Designing a Nanobody Interface Against a Plant Protein: Predicted Effects of Successive Edits

The target was a No apical meristem-associated C-terminal domain-containing protein from the grass *Digitaria exilis*; the chain studied may be only one domain of it. The binder was a nanobody, a single antibody domain that contacts its target mainly through three loops, CDR1, CDR2 and CDR3.

Target sequence: MPKDGDKTGMPKERPIGAKEAKKQRSGKCKARDDDASLNEDLKNYIALQATTKQRHEEYLKTKKRISSDKVEAARLGRETALVKAYQKLISMDTKEMTEEMRAEHAIGLKIIRGKLDDNTN

Starting binder sequence: QVQLQESGGGLVQPGGSLRLSCAASGSIGRIILMGWYRQVPGKERELVATIFGSDIAFFADSARGRFTISRGNAKNTVYLQMNNLKPEDTAVYYCWSFYRGGGLDETWGQGTQVTVSS

In silico complex, binder last:
């Protein structure tokens, strides 16, 4: 999910070249002053492009991290279930089991160990 | 590799208590389970308790209700609190770990003697 940047407090849309805020731009007088103002506008534009690139890069990193976290959470959930099953199986007293029960118990252990071995950490 | 070192064994009277400790070292981030087995001479080792994470524990019937198992904050130490000890609890107690080495593996400590006798 991208970061929301709408409250930069500015209307979107068109570049505001000549501001009517207090002051300064209009009869700014000389060509040198106009050139300095234009140069400052170019610096601000370049800075904005860099900030926009950084925000896009941060968005991509965040989206990649979220996807990676989701995959890891699913893996951990499977491992937790498998380990609980393994704990239960190894805690059972096999001396009280019939031969058929011991065979099923051994098969269960083999299956759980195989699944744990496949579910890398 | 994971290495285990037990401590806390000893001689205790019936009805008494002991706390066993086990410290793991090496590749401890690979540990899946820690726990305790015990062995009486002439018999097979038998499970006493295991713990996964900080609080998911399973106990053999002989230990349930009298023993508790816990893990230290760093997850590299496991404790076995044994209460209301009986002569039948006399055994060598082994720390045990189930972990991922080059595949699934297990390792054992050297054992600590617990003797319950008047």
């Amino acid at each position: 999910m991208p970061k929301d940047g709408d409250k930069t407090g500015m209307p979107k849309e068109r570049p505001i070249g000549a501001k009517e805020a207090k002051k300064q731009r209009s009869g700014k007088c000389k060509a040198r002053d106009d050139d300095a103002s234009l140069n400052e506008d170019l610096k601000n534009y370049i800075a904005l492009q860099a900030t926009t690139k950084q925000r896009h890069e941060e968005y991509l990193k965040t989206k990649k991290r979220i996807s990676s976290d989701k995959v890891e959470a699913a893996r951990l959930g499977r491992e937790t279930a498998l380990v609980k099953a393994y704990q239960k199986l190894i805690s059972m007293d096999t001396k009280e089991m019939t031969e058929e029960m011991r065979a099923e118990h051994a098969i269960g252990l083999k299956i759980i160990r195989g699944k744990l071995d496949d579910n890398t950490n | 590799q994971v290495q285990l070192q037990e401590s806390g064994g000893g001689l205790v009277q019936p009805g008494g208590s002991l706390r066993l400790s086990c410290a793991a070292s090496g590749s401890i981030g690979r540990i899946i389970l820690m726990g305790w087995y015990r062995q009486v001479p002439g018999k097979e080792r038998e499970l006493v308790a295991t713990i996964f994470g900080s609080d998911i524990a399973f106990f053999a019937d002989s230990a349930r209700g009298r023993f508790t198992i816990s893990r230290g904050n760093a997850k590299n130490t496991v404790y076995l609190q044994m209460n209301n000890l009986k002569p039948e609890d006399t055994a060598v107690y082994y720390c045990w770990s189930f972990y991922r080495g080059g595949g699934l593996d297990e390792t054992w400590g050297q054992g600590t003697q617990v003797t319950v006798s008047s």

Numbering ran sequentially along each chain, not by an antibody scheme. The target site was mostly helical and chemically mixed. Val83, Tyr86, Ile90 and Leu116 offered hydrophobic or aromatic surface, Gln87 and Ser91 were polar, Glu79 and Asp117 were acidic, and Lys84, Lys88 and Arg113 were basic.

All structures and outcomes below were computed, not measured in a laboratory. Each mutant was made from the reference, meaning the best design so far, and compared with it. Every edit, written as in p.Arg100Gly, was in the binder. Where a mutant's pose was unreliable, its new contacts are unknown, and only the old ones can guide the explanation.

Trial 1. The edit was p.Arg100Gly, in CDR3. The modelled interface deteriorated greatly, so the reference stayed. Arg100 had formed a salt bridge with target Glu79, and its side chain had hydrogen-bonded to the backbone of target Leu116 and Asn119. The mutant's pose was not reliable. Glycine has no side chain to replace either the charge or the hydrogen bonds, which probably explains the loss.

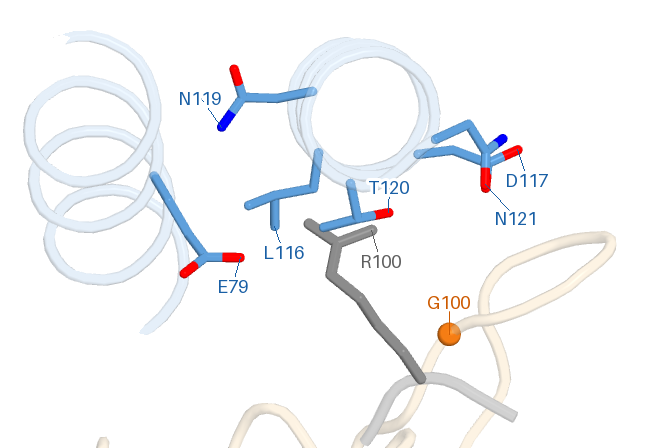
Close-up of p.Arg100Gly with the old side chain in gray, the new one in orange and target residues, including Glu79, Leu116 and Asn119, in blue. In every panel, a dashed line is a polar contact in that particular model; the text goes by what most predictions agree on, which may be fewer bonds.

Trial 2. The edit was p.Ile32Ala, in CDR1. It was computed to be highly unfavorable, and the reference was unchanged. Ile32 had packed against target Val83, one hydrophobic side chain against another. No dependable pose was obtained for Ala32. Alanine is hydrophobic too, but much smaller, so the likely cost was lost contact area.

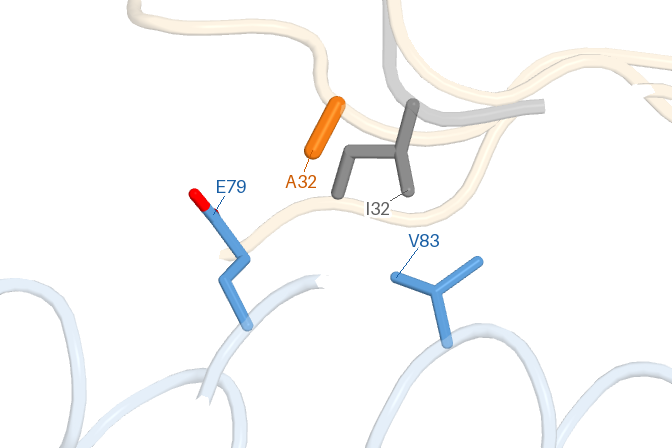
Close-up of p.Ile32Ala with target residues Glu79 and Val83.

Trial 3. The edit was p.Phe52Leu, in CDR2. This mutant was inferior by the score, and the reference was retained. Phe52 had rested against target Thr80 and Val83. Where Leu52 would sit was not predicted with confidence. Leucine keeps the hydrophobic character but lacks the broad aromatic ring, and in this version of the binder that smaller surface may have been insufficient.

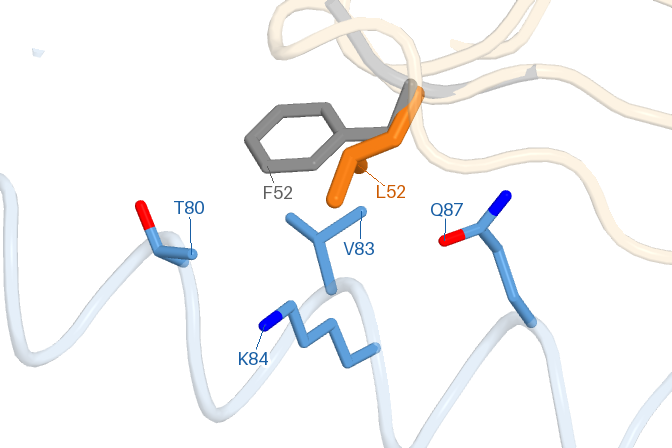
Close-up of p.Phe52Leu, laid onto the earlier design's pose, with target residues Thr80, Val83, Lys84 and Gln87.

Trial 4. The edit was p.Phe98Arg, in CDR3. The score was essentially unchanged, so the reference was not replaced. Phe98 had packed on target Tyr86 and Leu116. Arg98 kept the packing on Tyr86 and added a hydrogen bond to it, but lost Leu116 and came close to target Arg113, which is also positive. Elsewhere, binder Ile32 and Leu33 no longer packed on Val83. The new hydrogen bond may have roughly offset these costs.

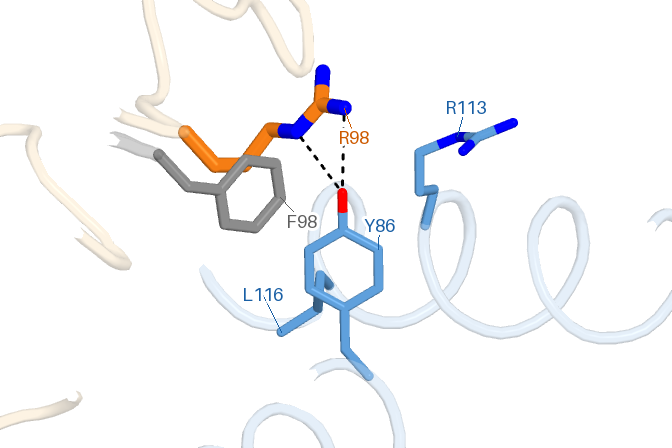
Close-up of p.Phe98Arg with target residues Tyr86, Arg113 and Leu116.

Trial 5. Two edits came together: p.Phe52Trp in CDR2 and p.Arg100Phe in CDR3. The modelled interface was far worse, and the reference stood. Phe52 had packed on target Thr80 and Val83, while Arg100 had paired with Glu79 and hydrogen-bonded to the backbone of Leu116 and Asn119. Neither new side chain was placed reliably. Phenylalanine cannot supply arginine's charge, a plausible cause, but the pair does not show how much each edit contributed.

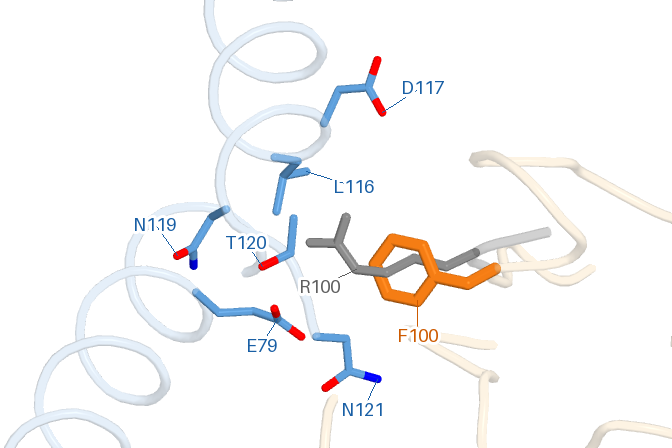
Close-up of p.Arg100Phe, laid onto the earlier design's pose, with target residues including Glu79, Leu116 and Asn119.

Trial 6. The paired edits were p.Ile56Leu and p.Phe58Asp, both in CDR2. Together they were computed to be strongly unfavorable, leaving the reference in place. Ile56 had packed on target Lys84, and its backbone had hydrogen-bonded to Gln87; Phe58 had covered Gln87 and Lys88. The mutant's contacts could not be read with confidence. Aspartate cannot replace the aromatic surface of Phe58, which may have mattered, though the two effects remain unseparated.

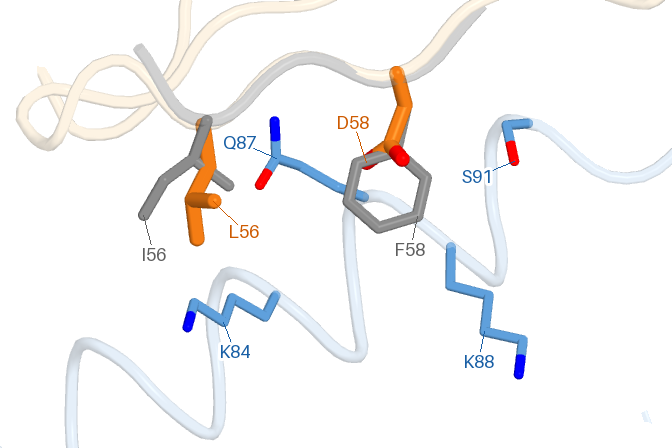
Close-up of p.Ile56Leu and p.Phe58Asp, laid onto the earlier design's pose, with target residues Lys84, Gln87, Lys88 and Ser91.

Trial 7. The edit was p.Ile51Asn, in CDR2. By the score this mutant was far inferior, and the reference held. Ile51 had made only marginal contact with target Gln87, and the pose of Asn51 was uncertain. The direct contacts therefore do not explain so large a loss. Replacing a hydrophobic side chain with a polar one may have disturbed the loop itself, but the models do not show this.

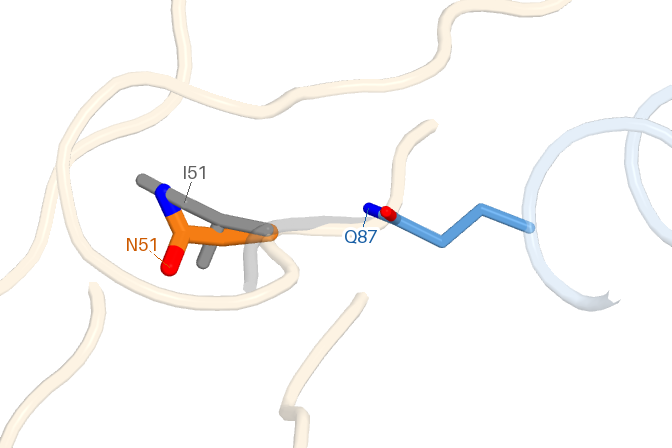
Close-up of p.Ile51Asn, laid onto the earlier design's pose, with target residue Gln87.

Trial 8. The edit was p.Leu104Arg, in CDR3. The modelled interface deteriorated, and the reference was kept. Leu104 had packed on target Arg113, Leu116 and Asp117. Arg104 had no trustworthy placement. The probable problem was a charged side chain where a hydrophobic one had lain against Leu116.

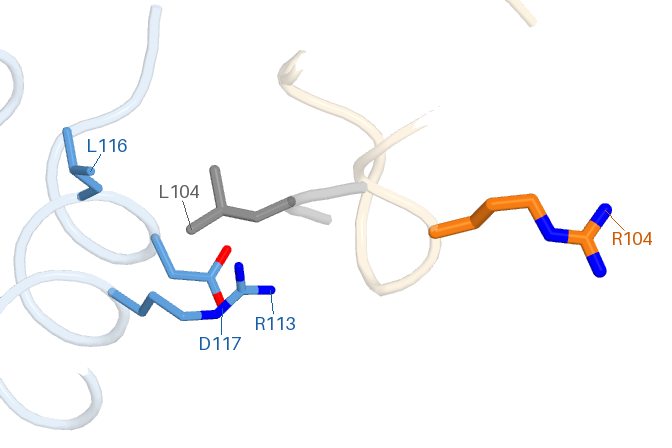
Close-up of p.Leu104Arg, laid onto the earlier design's pose, with target residues Arg113, Leu116 and Asp117.

Trial 9. Two CDR2 edits were combined: p.Thr50Lys and p.Ala57Phe. The result was much inferior by the score, so the reference remained. Thr50 had hydrogen-bonded to target Gln87, while Ala57 had only grazed the same residue. The model gave no secure position for either replacement. Both new side chains were considerably larger, and crowding is a possible reason, but neither edit can be singled out.

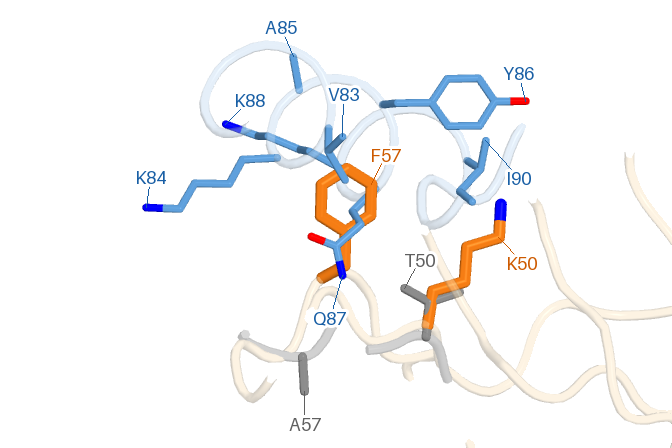
Close-up of p.Thr50Lys and p.Ala57Phe, laid onto the earlier design's pose, with target residues including Lys84, Gln87 and Lys88.

Trial 10. The edits were p.Phe58Leu in CDR2 and p.Leu104Pro in CDR3. The combination was computed to be unfavorable, and the reference did not change. Leu58 still packed on target Gln87 but no longer on Lys88, and Pro104 held no stable contact in place of Leu104's packing on Arg113, Leu116 and Asp117. Binder Arg30 gained a salt bridge with Glu79, Phe52 reached Glu79 and Trp96 reached Tyr86. Arg100, however, lost its salt bridge with Glu79 and its hydrogen bonds to the backbone of Leu116 and Asn119. Reduced hydrophobic contact probably contributed, without showing which edit was responsible.

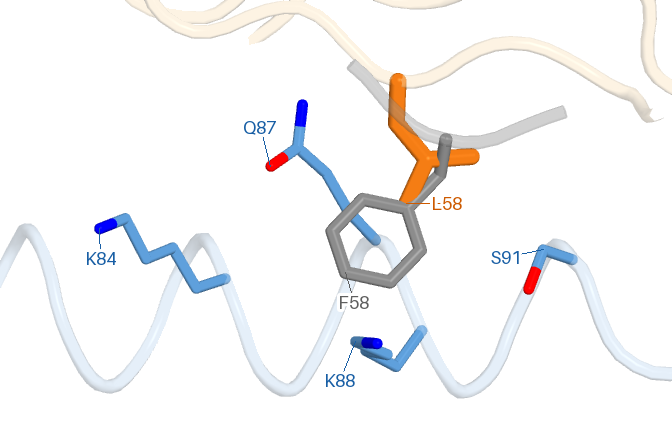
Close-up of p.Phe58Leu with target residues Lys84, Gln87, Lys88 and Ser91.

Trial 11. The edit was p.Leu33Val, in CDR1. The modelled interface became far worse, and the reference survived. Leu33 had packed on target Val83, Tyr86 and Gln87. The pose of Val33 was not dependable. Valine is equally nonpolar in kind but shorter, so reduced reach into this cluster is a reasonable inference.

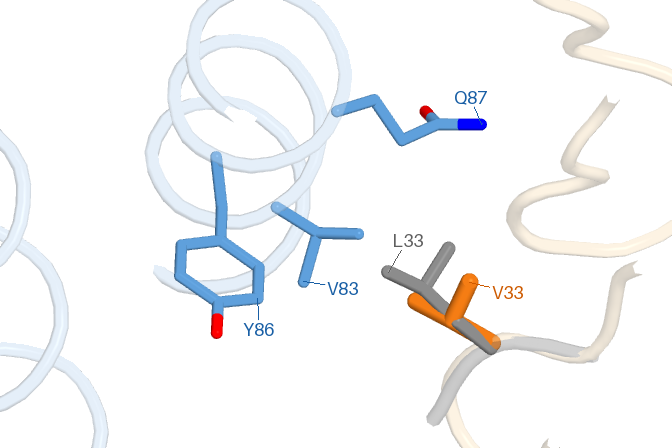
Close-up of p.Leu33Val, laid onto the earlier design's pose, with target residues Val83, Tyr86 and Gln87.

Trial 12. The edit was p.Leu104Gln, in CDR3. This was an inferior mutant by the score, and the reference was again retained. The packing of Leu104 on target Arg113, Leu116 and Asp117 was at stake, and Gln104 could not be placed confidently. Glutamine is uncharged, so charge is not needed to explain the loss; its polarity beside Leu116 may have been enough.

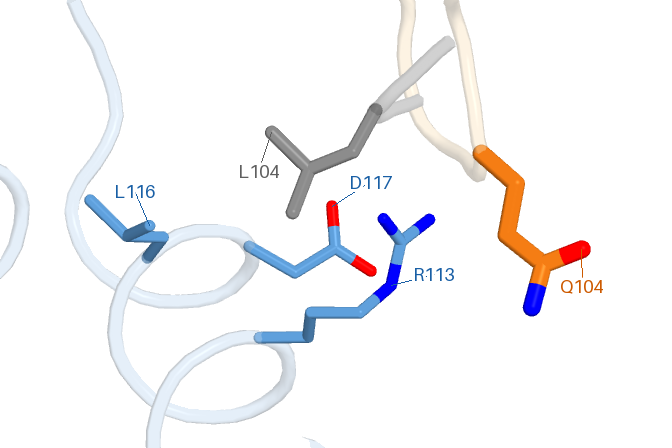
Close-up of p.Leu104Gln, laid onto the earlier design's pose, with target residues Arg113, Leu116 and Asp117.

Trial 13. The edits were p.Leu33Phe in CDR1 and p.Leu104Ile in CDR3. Jointly they were highly unfavorable by computation, and the reference stayed. Leu33 had packed on target Val83, Tyr86 and Gln87, and Leu104 on Arg113, Leu116 and Asp117. The mutant yielded no reliable contacts. Phenylalanine's bulk may not have fitted where Leu33 had been, but this trial alone could not separate the edits.

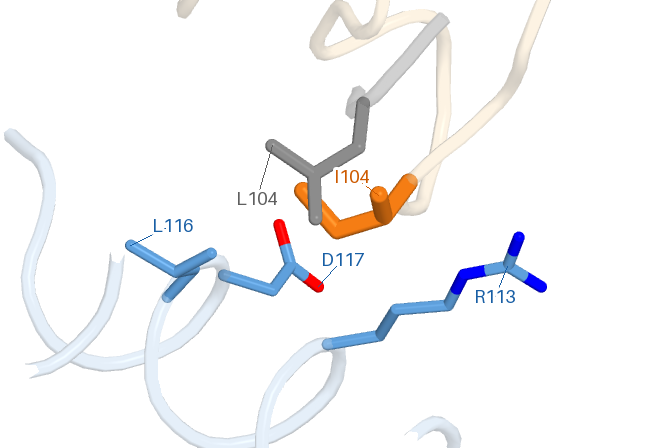
Close-up of p.Leu104Ile from the paired mutant, with target residues Arg113, Leu116 and Asp117.

Trial 14. Two CDR3 edits were made: p.Trp96Ile and p.Phe98Tyr. The modelled interface deteriorated sharply, and the reference was unaltered. Trp96 had packed on target Ile90, and Phe98 on Tyr86 and Leu116. Their replacements had no well-defined pose. Isoleucine lacks tryptophan's large aromatic surface, which may have hurt, but the effect of the tyrosine cannot be separated from it.

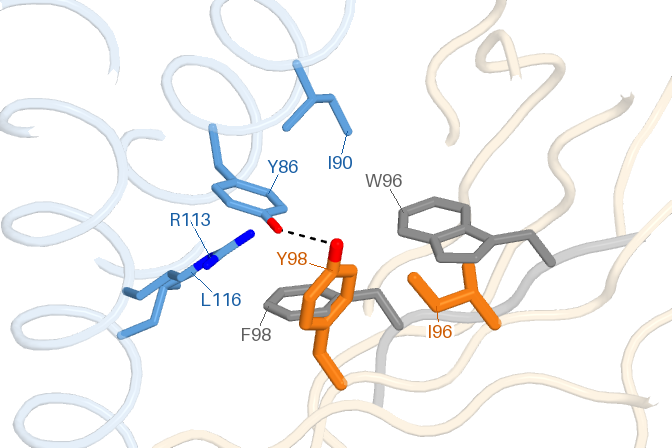
Close-up of p.Trp96Ile and p.Phe98Tyr with target residues Tyr86, Ile90, Arg113 and Leu116.

Trial 15. The edit was p.Leu33Asn, in CDR1. It proved far inferior by the score, and the reference stood. Leu33 had packed on target Val83, Tyr86 and Gln87, while Asn33 had no secure placement. Asparagine is similar in size to leucine but polar, so the likely penalty was a poor match to the hydrophobic part of this cluster.

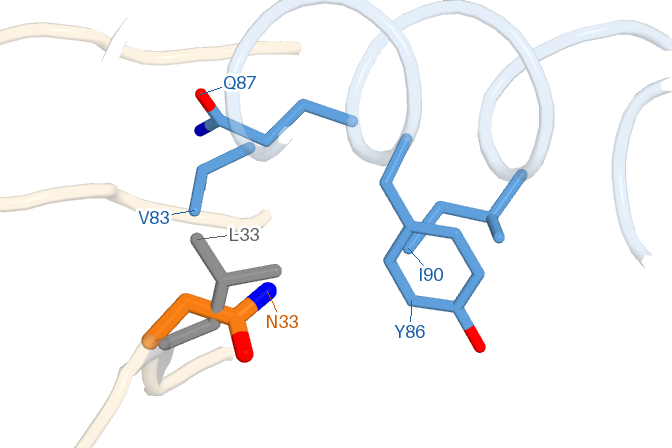
Close-up of p.Leu33Asn, laid onto the earlier design's pose, with target residues Val83, Tyr86, Gln87 and Ile90.

Trial 16. The edit was p.Leu104Ile, in CDR3. The modelled interface improved, and this mutant became the reference. Ile104 kept the packing on target Arg113, Leu116 and Asp117, and its backbone gained a hydrogen bond to Arg113. Binder Phe98 also packed on Arg113, and Glu106 formed a salt bridge with it. Packing of Ile32 on Val83 and of Leu33 on Tyr86 was lost. The new polar contacts around Arg113 probably outweighed those losses. Because this edit was favorable alone, the failure in Trial 13 pointed towards p.Leu33Phe.

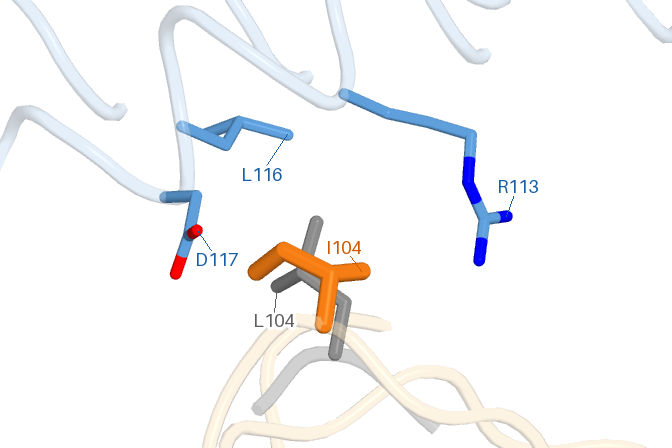
Close-up of p.Leu104Ile with target residues Arg113, Leu116 and Asp117.

Trial 17. The edit was p.Glu106Trp, in CDR3. It was computed to be far less favorable, so the reference from Trial 16 was kept. Glu106 had formed a salt bridge with target Arg113. The position of Trp106 was unreliable. Tryptophan has no negative charge to pair with arginine, which offers a likely explanation.

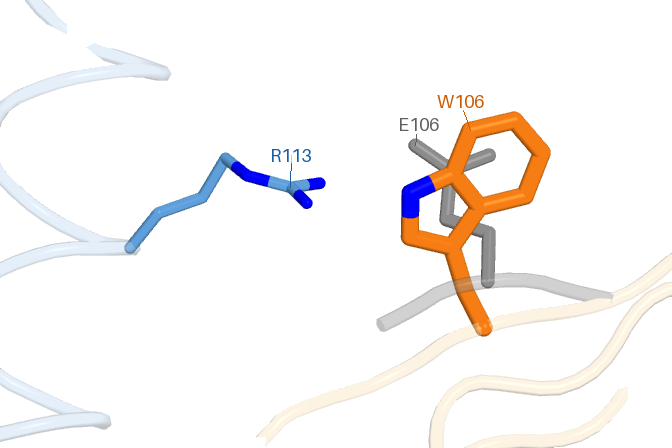
Close-up of p.Glu106Trp, laid onto the earlier design's pose, with target residue Arg113.

Trial 18. The edits were p.Ile32Trp in CDR1 and p.Phe52Ser in CDR2. The pair was superior by the score and became the new reference. Ile32 had only lightly met target Val83, whereas Trp32 packed on Glu79, Val83 and Leu116. Phe52 had packed on Thr80 and Val83; Ser52 made only slight contact with Gln87. Phe58 gained packing on Ser91, Leu47 lost Ile90, and Arg100 lost its salt bridge with Glu79 but was no longer close to the like-charged Arg75. Trp32's broad aromatic surface may have compensated for the loss of Phe52, though the edits were not tested apart.

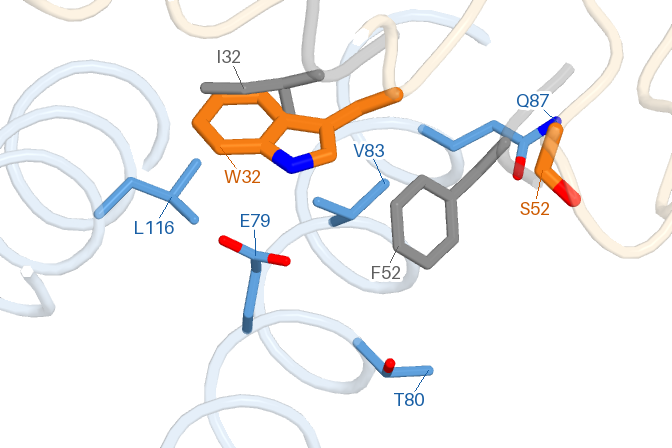
Close-up of p.Ile32Trp and p.Phe52Ser with target residues Glu79, Thr80, Val83, Gln87 and Leu116.

The mutant from Trial 18 was the overall best. It carried p.Ile32Trp, p.Phe52Ser and p.Leu104Ile, and it was far superior to the starting design by the score. Its interface was predicted with moderate confidence.

Final binder sequence: QVQLQESGGGLVQPGGSLRLSCAASGSIGRIWLMGWYRQVPGKERELVATISGSDIAFFADSARGRFTISRGNAKNTVYLQMNNLKPEDTAVYYCWSFYRGGGIDETWGQGTQVTVSS

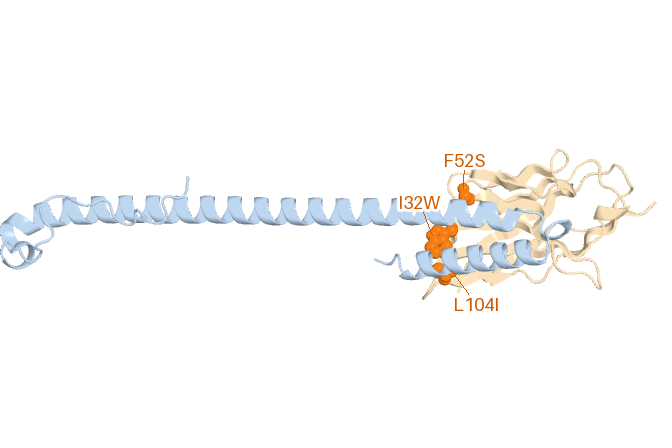
The whole final complex, with the target in pale blue, the binder in pale orange and the side chains that differ from the start as orange spheres.

What this target wants from a binder, as far as the predictions show, was a hydrophobic core with well-placed polar contacts around it. At position 33 they favored leucine: valine and asparagine were each far worse, and phenylalanine failed in a pair whose other edit was favorable alone. At position 32 they favored bulk. Alanine was far worse, while tryptophan covered Glu79, Val83 and Leu116 in the best design, although it arrived with Ser52. Position 52 depended on its setting: leucine was worse beside Ile32, yet serine was accepted beside Trp32.

Position 104, facing Leu116 and Asp117, favored isoleucine over leucine. Arginine and glutamine were worse there, as was proline when paired with p.Phe58Leu. Position 100 favored arginine over glycine, and in the final model its side chain still hydrogen-bonded to the backbone of Leu116, while Arg30 formed the salt bridge with Glu79. Glutamate was favored over tryptophan at position 106, and isoleucine over asparagine at position 51, though contacts did not explain the latter.

Other positions were less settled. Phe98 and Arg98 scored about alike. Thr50, Ile56, Phe58 and Trp96 kept their contacts with Gln87, Lys84, Lys88, Ser91 or Ile90 in the final model, but were changed only in pairs, so their separate value is uncertain. The predictions advised against polar replacements at 33 and 104, against shrinking 32, and against giving up the charges at 100 and 106.